# Mutating a nanobody against a Salinicola DUF1654 protein

The target is a DUF1654 domain-containing protein from Salinicola.

Target sequence: MILAFPSPYERLSRRVSRAIQATVQHRRQQLVIVRQPGETQDDWSRLMTRLAREAAMSVISITADDVLLSWRAQATESA

Starting nanobody, numbered sequentially along the chain: QVQLQESGGGLVQPGGSLRLSCAASGTGFSYPIMGWYRQAPGKERELVASILRRSPTKYAESVEGRFTISRDNVKNTLYLQMNSLKPEDTAMYYCRDFFTPSWGQGTQVTVSS

Predicted starting complex, target first:
């Protein structure tokens, strides 16, 4: 049964992907995302670390469970 | 649901240029974050460049100033323009949606004199 359904990490990844997509569609350049019941600290930290390392965005912890994702003014950081 | 196919690799001399393409098929090209990764023999796969929609972009230090990632939402295609190629850029190159765990077969880039 577990193999027939997406893992908790996959569900978390899809939720965050959809949240970013919705933010972009509304022409906003940041969002606050909150860890939800059923999303483990390990999975959350793994995803947020990967976003900070690999994505063109700032990942800023507000609380243990609240993170600001921001892609404003990113173009000047690589100069 | 969306399948990604890398192309454009080949053999070039140091200082040369190549343009890699990543064509999307399926139900659309709606991924918010996409990237190019590479893996040289005996090494771990590493990020080369990522892009959020059309901008902003992020690059590995080793390619900054030489490579440019871009995205054409009309053609559903992600590009990597590689200039001033060096032997250390030799690797299999992969495109990927950030959130999708699967990898394609990649396209080989070989830089050799």
């Amino acid at each position: 049964m577990i193999l027939a359904f997406p893992s908790p990490y996959e569900r978390l990844s899809r939720r965050v992907s959809r949240a970013i997509q919705a933010t972009v569609q509304h022409r906003r350049q940041q969002l606050v995302i909150v860890r939800q019941p059923g999303e483990t600290q390990d999975d959350w930290s793994r995803l947020m670390t990967r976003l900070a390392r690999e994505a063109a965005m700032s990942v800023i912890s507000i609380t243990a469970d609240d993170v600001l994702l921001s892609w404003r003014a990113q173009a000047t950081e690589s100069a | 649901q969306v399948q990604l196919q890398e192309s454009g690799g080949g053999l070039v001399q140091p200082g040369g240029s190549l343009r890699l393409s990543c064509a999307a098929s399926g139900t659309g090209f709606s991924y918010p974050i996409m990237g190019w990764y590479r893996q040289a023999p005996g090494k771990e796969r590493e990020l080369v460049a990522s892009i959020l929609r059309r901008s902003p972009t992020k690059y590995a230090e080793s390619v900054e100033g030489r490579f440019t990632i871009s995205r054409d939402n009309v053609k559903n295609t992600l590009y990597l323009q590689m200039n001033s190629l060096k032997p250390e850029d030799t690797a299999m190159y992969y495109c990927r949606d950030f959130f999708t765990p699967s990898w394609g077969q990649g396209t080989q880039v070989t830089v050799s004199s």

Nothing here is measured: all structures and effects on binding are computed predictions.

## Trial 1: F99L

The F99L variant's predicted affinity for the target decreases sharply. Phe99, in the binder's CDR3, lies against target helix residues Ser13, Val16, Ser17 and Ile20. Leucine keeps the serines but loses hydrophobic Val16 and Ile20, which suggests it is too small to fill this site. The starting design remains the running best.

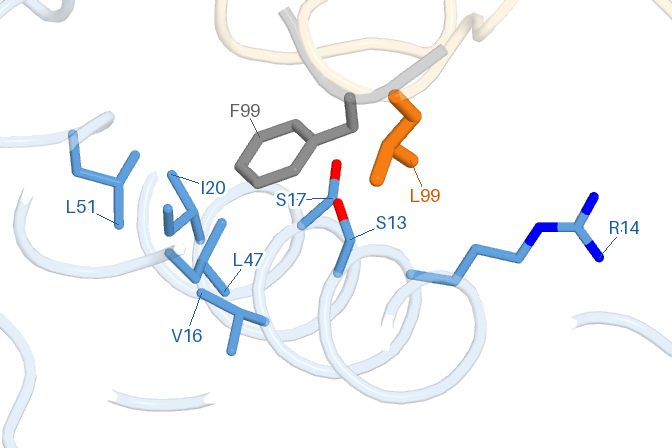
F99L near target Ser13, Val16, Ser17 and Ile20, with the old side chain gray, the new one orange and target residues blue. Here and below, any dashes link polar atoms that lie close in one sampled model; some don't hold up in repeat predictions, and the text doesn't count them.

## Trial 2: L52F and F99Y

Swapped into the running best, L52F and F99Y severely impair predicted binding. Beforehand, Leu52 in the binder's CDR2 touches target Trp71, and Phe99 covers the target helix. The variant cannot be placed reliably, so contacts cannot explain the loss, and both mutations are dropped.

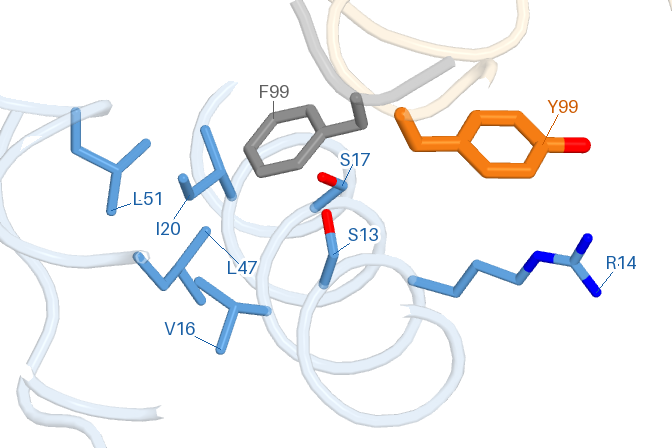
F99Y with target Ser13, Val16, Ile20 and Leu51.

## Trial 3: S30R, R53Y and F99W

For S30R, R53Y and F99W, the computed result is a loss of binding relative to the running best. Binder position 30, in CDR1, only grazes target Gln21 either way. In CDR2, Tyr53 still touches target Val24 but lacks arginine's hydrogen bond to its backbone. Binder Trp99 reaches target Leu47 and Leu51 while giving up Ile20. Either lost contact could matter, and none of these mutations is kept.

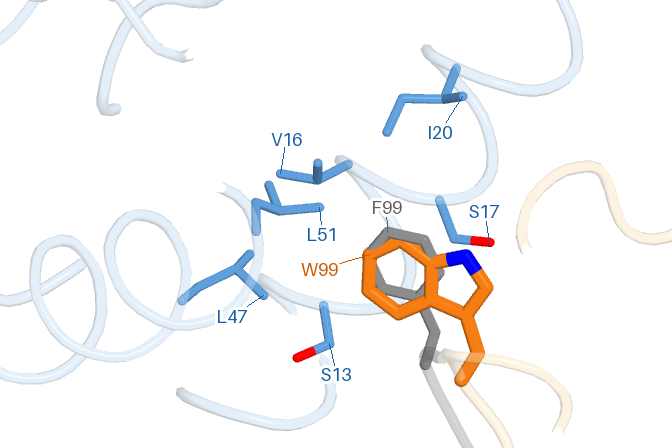
F99W among target Val16, Ile20, Leu47 and Leu51.

## Trial 4: F29S and Y31I

With F29S and Y31I, the binder's predicted affinity rises. Neither CDR1 aromatic holds a steady contact, and their replacements merely brush target Gln21. Nearby, binder Pro32 gains packing against target Ser17 and Gln21, although some packing is lost elsewhere. Smaller side chains may let the loop settle against the helix. Both mutations enter the running best.

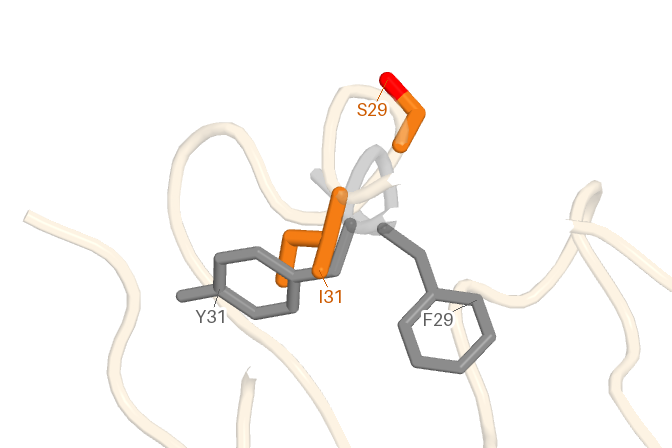
F29S and Y31I, with no target residue near enough to draw.

## Trial 5: M34L, P56S and T100R

Here's the takeaway for M34L, P56S and T100R: modelled binding improves. In CDR2, Pro56 only skims target Gln74, whereas serine, which can donate a hydrogen bond, makes one to the backbone of target Ala56. CDR1 position 34 stays off the interface, and CDR3 position 100, previously without steady contact, now puts a positive charge near target Arg14. The hydrogen bond is a plausible benefit, but its share is not isolated. All three mutations carry forward.

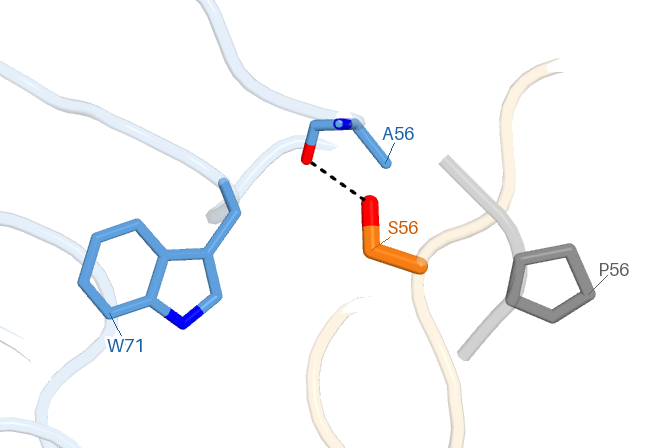
P56S beside target Ala56 and Trp71, with the old binder overlaid on the new pose.

## Trial 6: S50R and F98E

Predicted binding after S50R and F98E deteriorates greatly. In the running best, CDR2 Ser50 hydrogen-bonds to the backbone of target Glu54, and CDR3 Phe98 rests on target Arg50, Leu51, Glu54 and Ala55. No dependable pose emerges for the variant, so crowding by arginine and burial of glutamate's charge are only possibilities. Neither is kept.

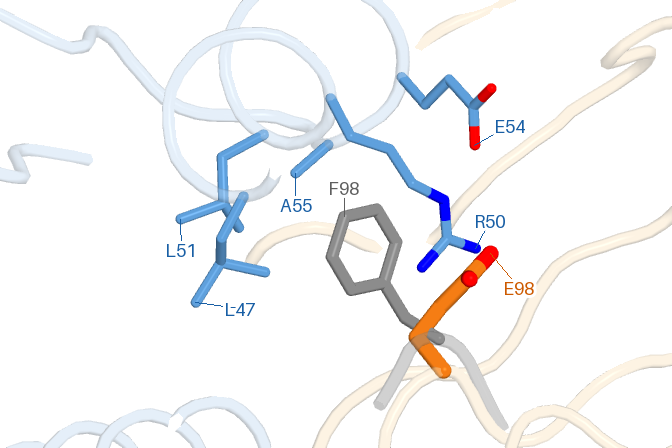
F98E overlaid on the earlier design's pose, near target Arg50, Leu51, Glu54 and Ala55.

## Trial 7: L52I

The L52I variant's predicted affinity is roughly maintained. Binder Ile52 keeps leucine's contact with target Trp71 and adds Ala56 and Met57. Touching more residues need not improve a design, and the running best retains leucine.

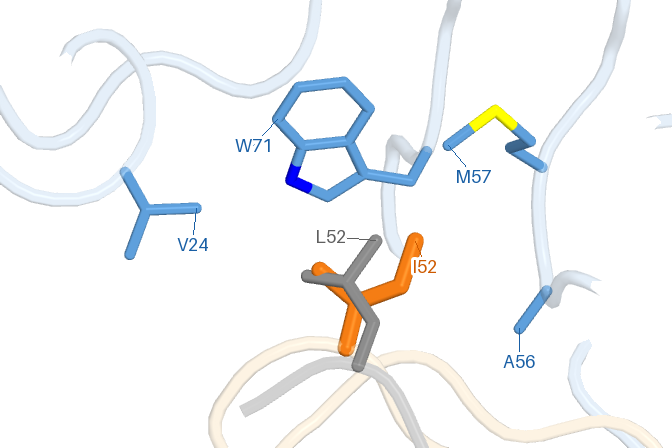
L52I with target Val24, Ala56, Met57 and Trp71.

## Trial 8: F98I

Introduced into the running best, F98I impairs modelled binding. Binder Ile98 preserves the hydrogen bond from its backbone to target Arg50 but no longer packs against Arg50 or Leu51. Binder framework residue Tyr37 also loses its hydrogen bond to that arginine. A broad ring probably spans this helix surface better than a short, branched chain, and Phe98 stays.

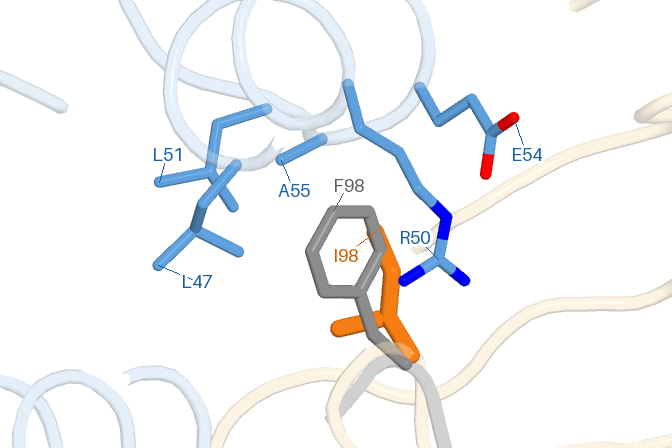
F98I against target Arg50, Leu51, Glu54 and Ala55.

## Trial 9: L52F

For L52F alone, computed binding is about level with the running best. The ring extends from target Trp71 to Ile20, Val24, Ala56 and Met57, while binder Pro32, Lys58 and Phe98 each shed some packing, perhaps offsetting the gain. Leucine is retained. This tolerance points toward F99Y as the problem in trial 2, although the background has since changed.

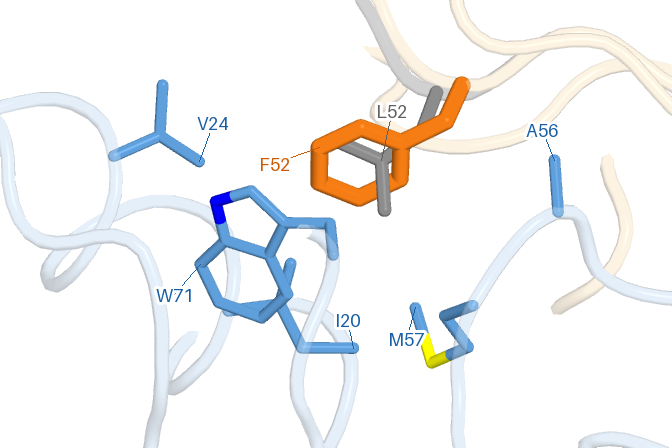
L52F among target Ile20, Val24, Met57 and Trp71.

## Trial 10: S56D

With S56D, predicted affinity stays about where it was. Binder Asp56 loses serine's hydrogen bond and only lightly touches target Ala56 and Trp71. That bond therefore seems dispensable, a caution against crediting it for trial 5. The running best keeps serine.

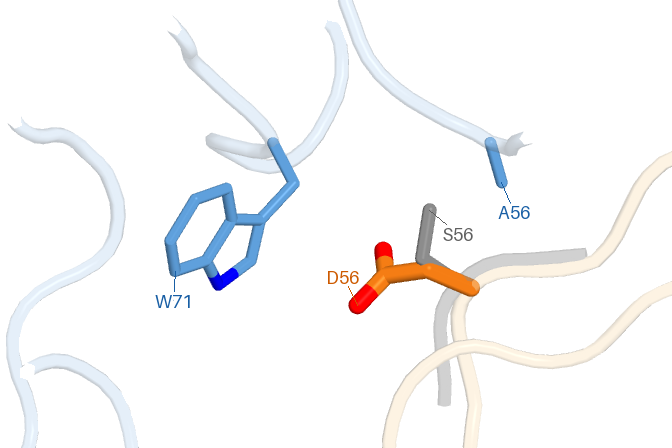
S56D next to target Ala56 and Trp71.

## Trial 11: L52Y, K58R and F98V

The takeaway for L52Y, K58R and F98V is that predicted binding deteriorates steeply. Lys58, in the binder's CDR2, normally hydrogen-bonds to the backbones of target Ala52 and Arg53 and lies along target residues 53 to 56. The variant has no trustworthy pose and is discarded. Trial 8 makes F98V a suspect without clearing the other mutations.

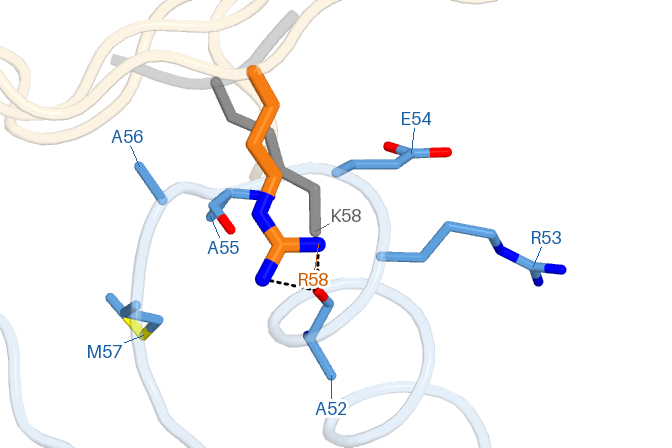
K58R along target residues Ala52 through Met57.

## Trial 12: L52W, K58M and R96F

After L52W, K58M and R96F, modelled binding is far weaker. Methionine lacks lysine's hydrogen-bonding amino group, tryptophan adds bulk where leucine meets target Trp71, and R96F removes a CDR3 positive charge near target Arg50. The variant's placement is too uncertain to show which matters, and the running best stands.

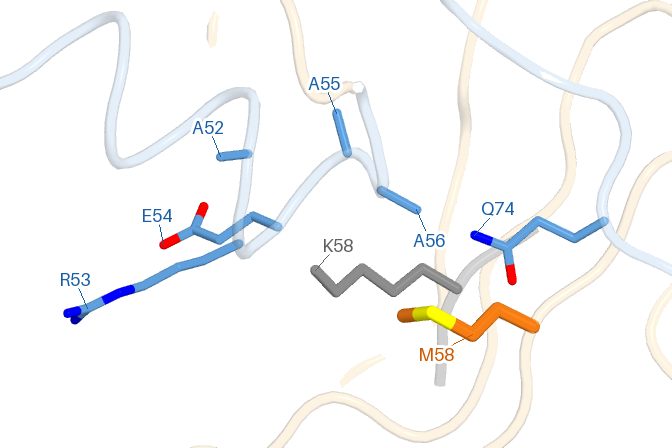
K58M with target Ala52, Arg53, Glu54 and Gln74.

## Trial 13: L52G, R96K and F99M

The predicted affinity of the L52G, R96K and F99M variant decreases greatly. The binder adopts a different pose: its Met99 meets target Val32, its Gly52 grazes target Thr63 and Asp66, and its Lys96 has no steady partner. Removing hydrophobic bulk from CDR2 and CDR3 together may undermine the original arrangement. The mutations are dropped.

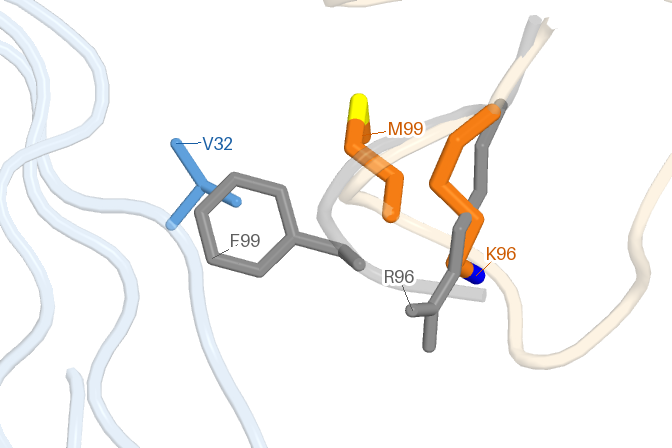
F99M and R96K with target Val32, the old binder overlaid on the new pose.

## Trial 14: R96A, F98L and F99Y

Placed in the running best, R96A, F98L and F99Y strongly impair predicted binding. The binder's original phenylalanines both touch target Leu51, with Phe99 also spanning target Leu47 and the helix around Val16. A smaller residue at 98 and a hydroxyl at 99 may suit this nonpolar patch poorly, but there is no reliable pose to check. Nothing carries forward.

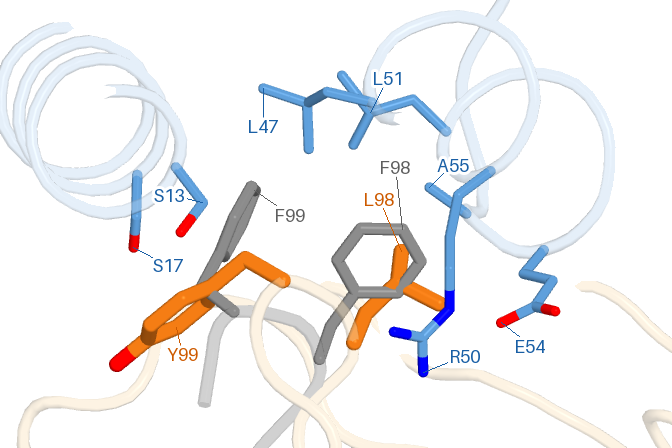
F98L and F99Y near target Ser13, Ser17, Leu47, Arg50 and Leu51.

## Trial 15: S56M, K58Q and R96E

For S56M, K58Q and R96E, the prediction is a large loss of binding. Binder Met56 trades serine's hydrogen bond for packing against target Arg72 and Ala73. Binder Gln58 bonds to the backbones of target Arg53 and Ala55, losing Ala52. Binder Glu96 ends the like-charge pairing with target Arg50 but forms no salt bridge. Lysine may be better suited to the end of this target helix, though the combined mutations leave that unproven. None is kept.

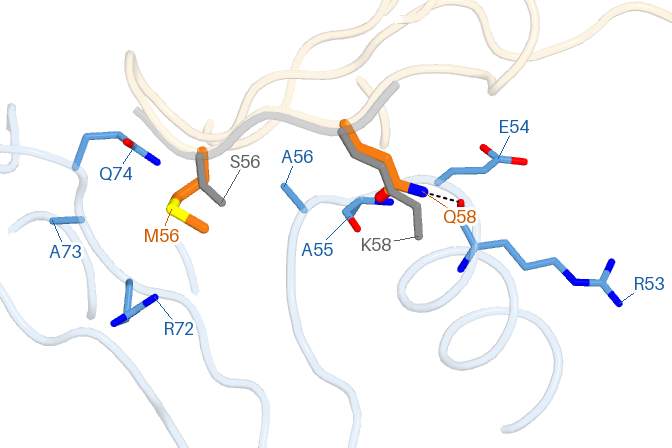
K58Q and S56M with target Arg53, Ala55, Ala56, Arg72 and Ala73.

## Trial 16: R53G

With R53G, the binder's computed affinity rises. Binder Arg53 leans on target Val24, which glycine hardly reaches. Meanwhile, binder Pro32 gains target Gln21 and binder Leu52 gains target Met57, although binder Lys58 stops packing against target Arg53. Removing a long side chain may let neighbouring residues fit more closely. R53G joins the running best.

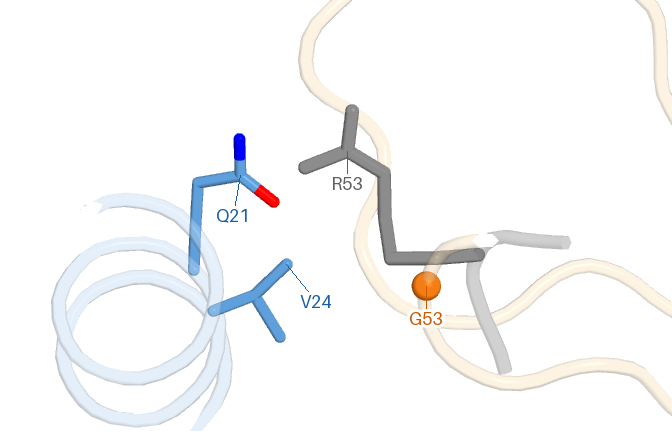
R53G beside target Gln21 and Val24.

## Trial 17: P32T and S56G

The takeaway for P32T and S56G: predicted binding deteriorates. Binder Pro32 sits against target Ser17, Ile20 and Gln21, whereas threonine makes only glancing contact with that helix. Binder Gly56 loses the hydrogen bond to target Ala56 and packing against Trp71. Since position 56 tolerates aspartate, losing proline's rigid ring is a plausible cause, but glycine may contribute. Both mutations are dropped.

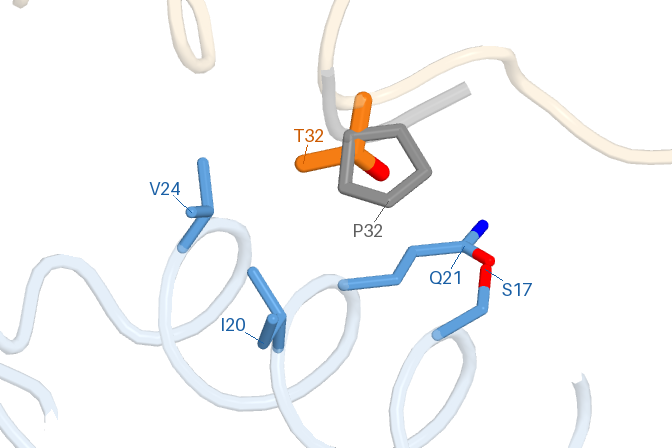
P32T facing target Ser17, Ile20, Gln21 and Val24.

## What this target wants from a binder

The overall best design, from trial 16, carries F29S, Y31I, M34L, R53G, P56S and T100R. It is predicted to bind far better than the starting nanobody, with a confidently modelled interface.

Final sequence: QVQLQESGGGLVQPGGSLRLSCAASGTGSSIPILGWYRQAPGKERELVASILGRSSTKYAESVEGRFTISRDNVKNTLYLQMNSLKPEDTAMYYCRDFFRPSWGQGTQVTVSS

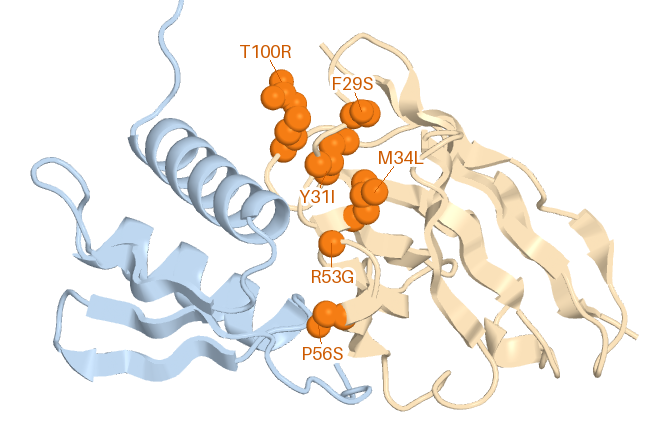
The whole final complex, with the target pale blue, the binder pale orange and side chains that differ from the start as orange spheres.

The predictions favor phenylalanine at binder positions 98 and 99, covering target Val16, Ile20, Leu47, Arg50 and Leu51. They also favor Pro32 against the helix around target Ile20 and Lys58 bonding to the backbones of target Ala52 and Arg53, though that evidence comes from combined mutations. Binder position 52 accepts leucine, isoleucine or phenylalanine against target Trp71.

Polar contacts complete the modelled interface. Binder Tyr37 hydrogen-bonds to target Arg50 and Glu54, and binder Ser50 to the Glu54 backbone. Binder Lys58 forms a salt bridge with target Glu77, while binder Tyr59 and Glu64 engage the same target loop. No trial isolates these contacts.

Around this core, the predictions favor less bulk: glycine at binder position 53, and serine and isoleucine together at 29 and 31. They disfavor smaller aliphatic replacements for either CDR3 phenylalanine. They also give no support for replacing binder Arg96 merely because it lies near a like charge, since every combination that does so fares far worse.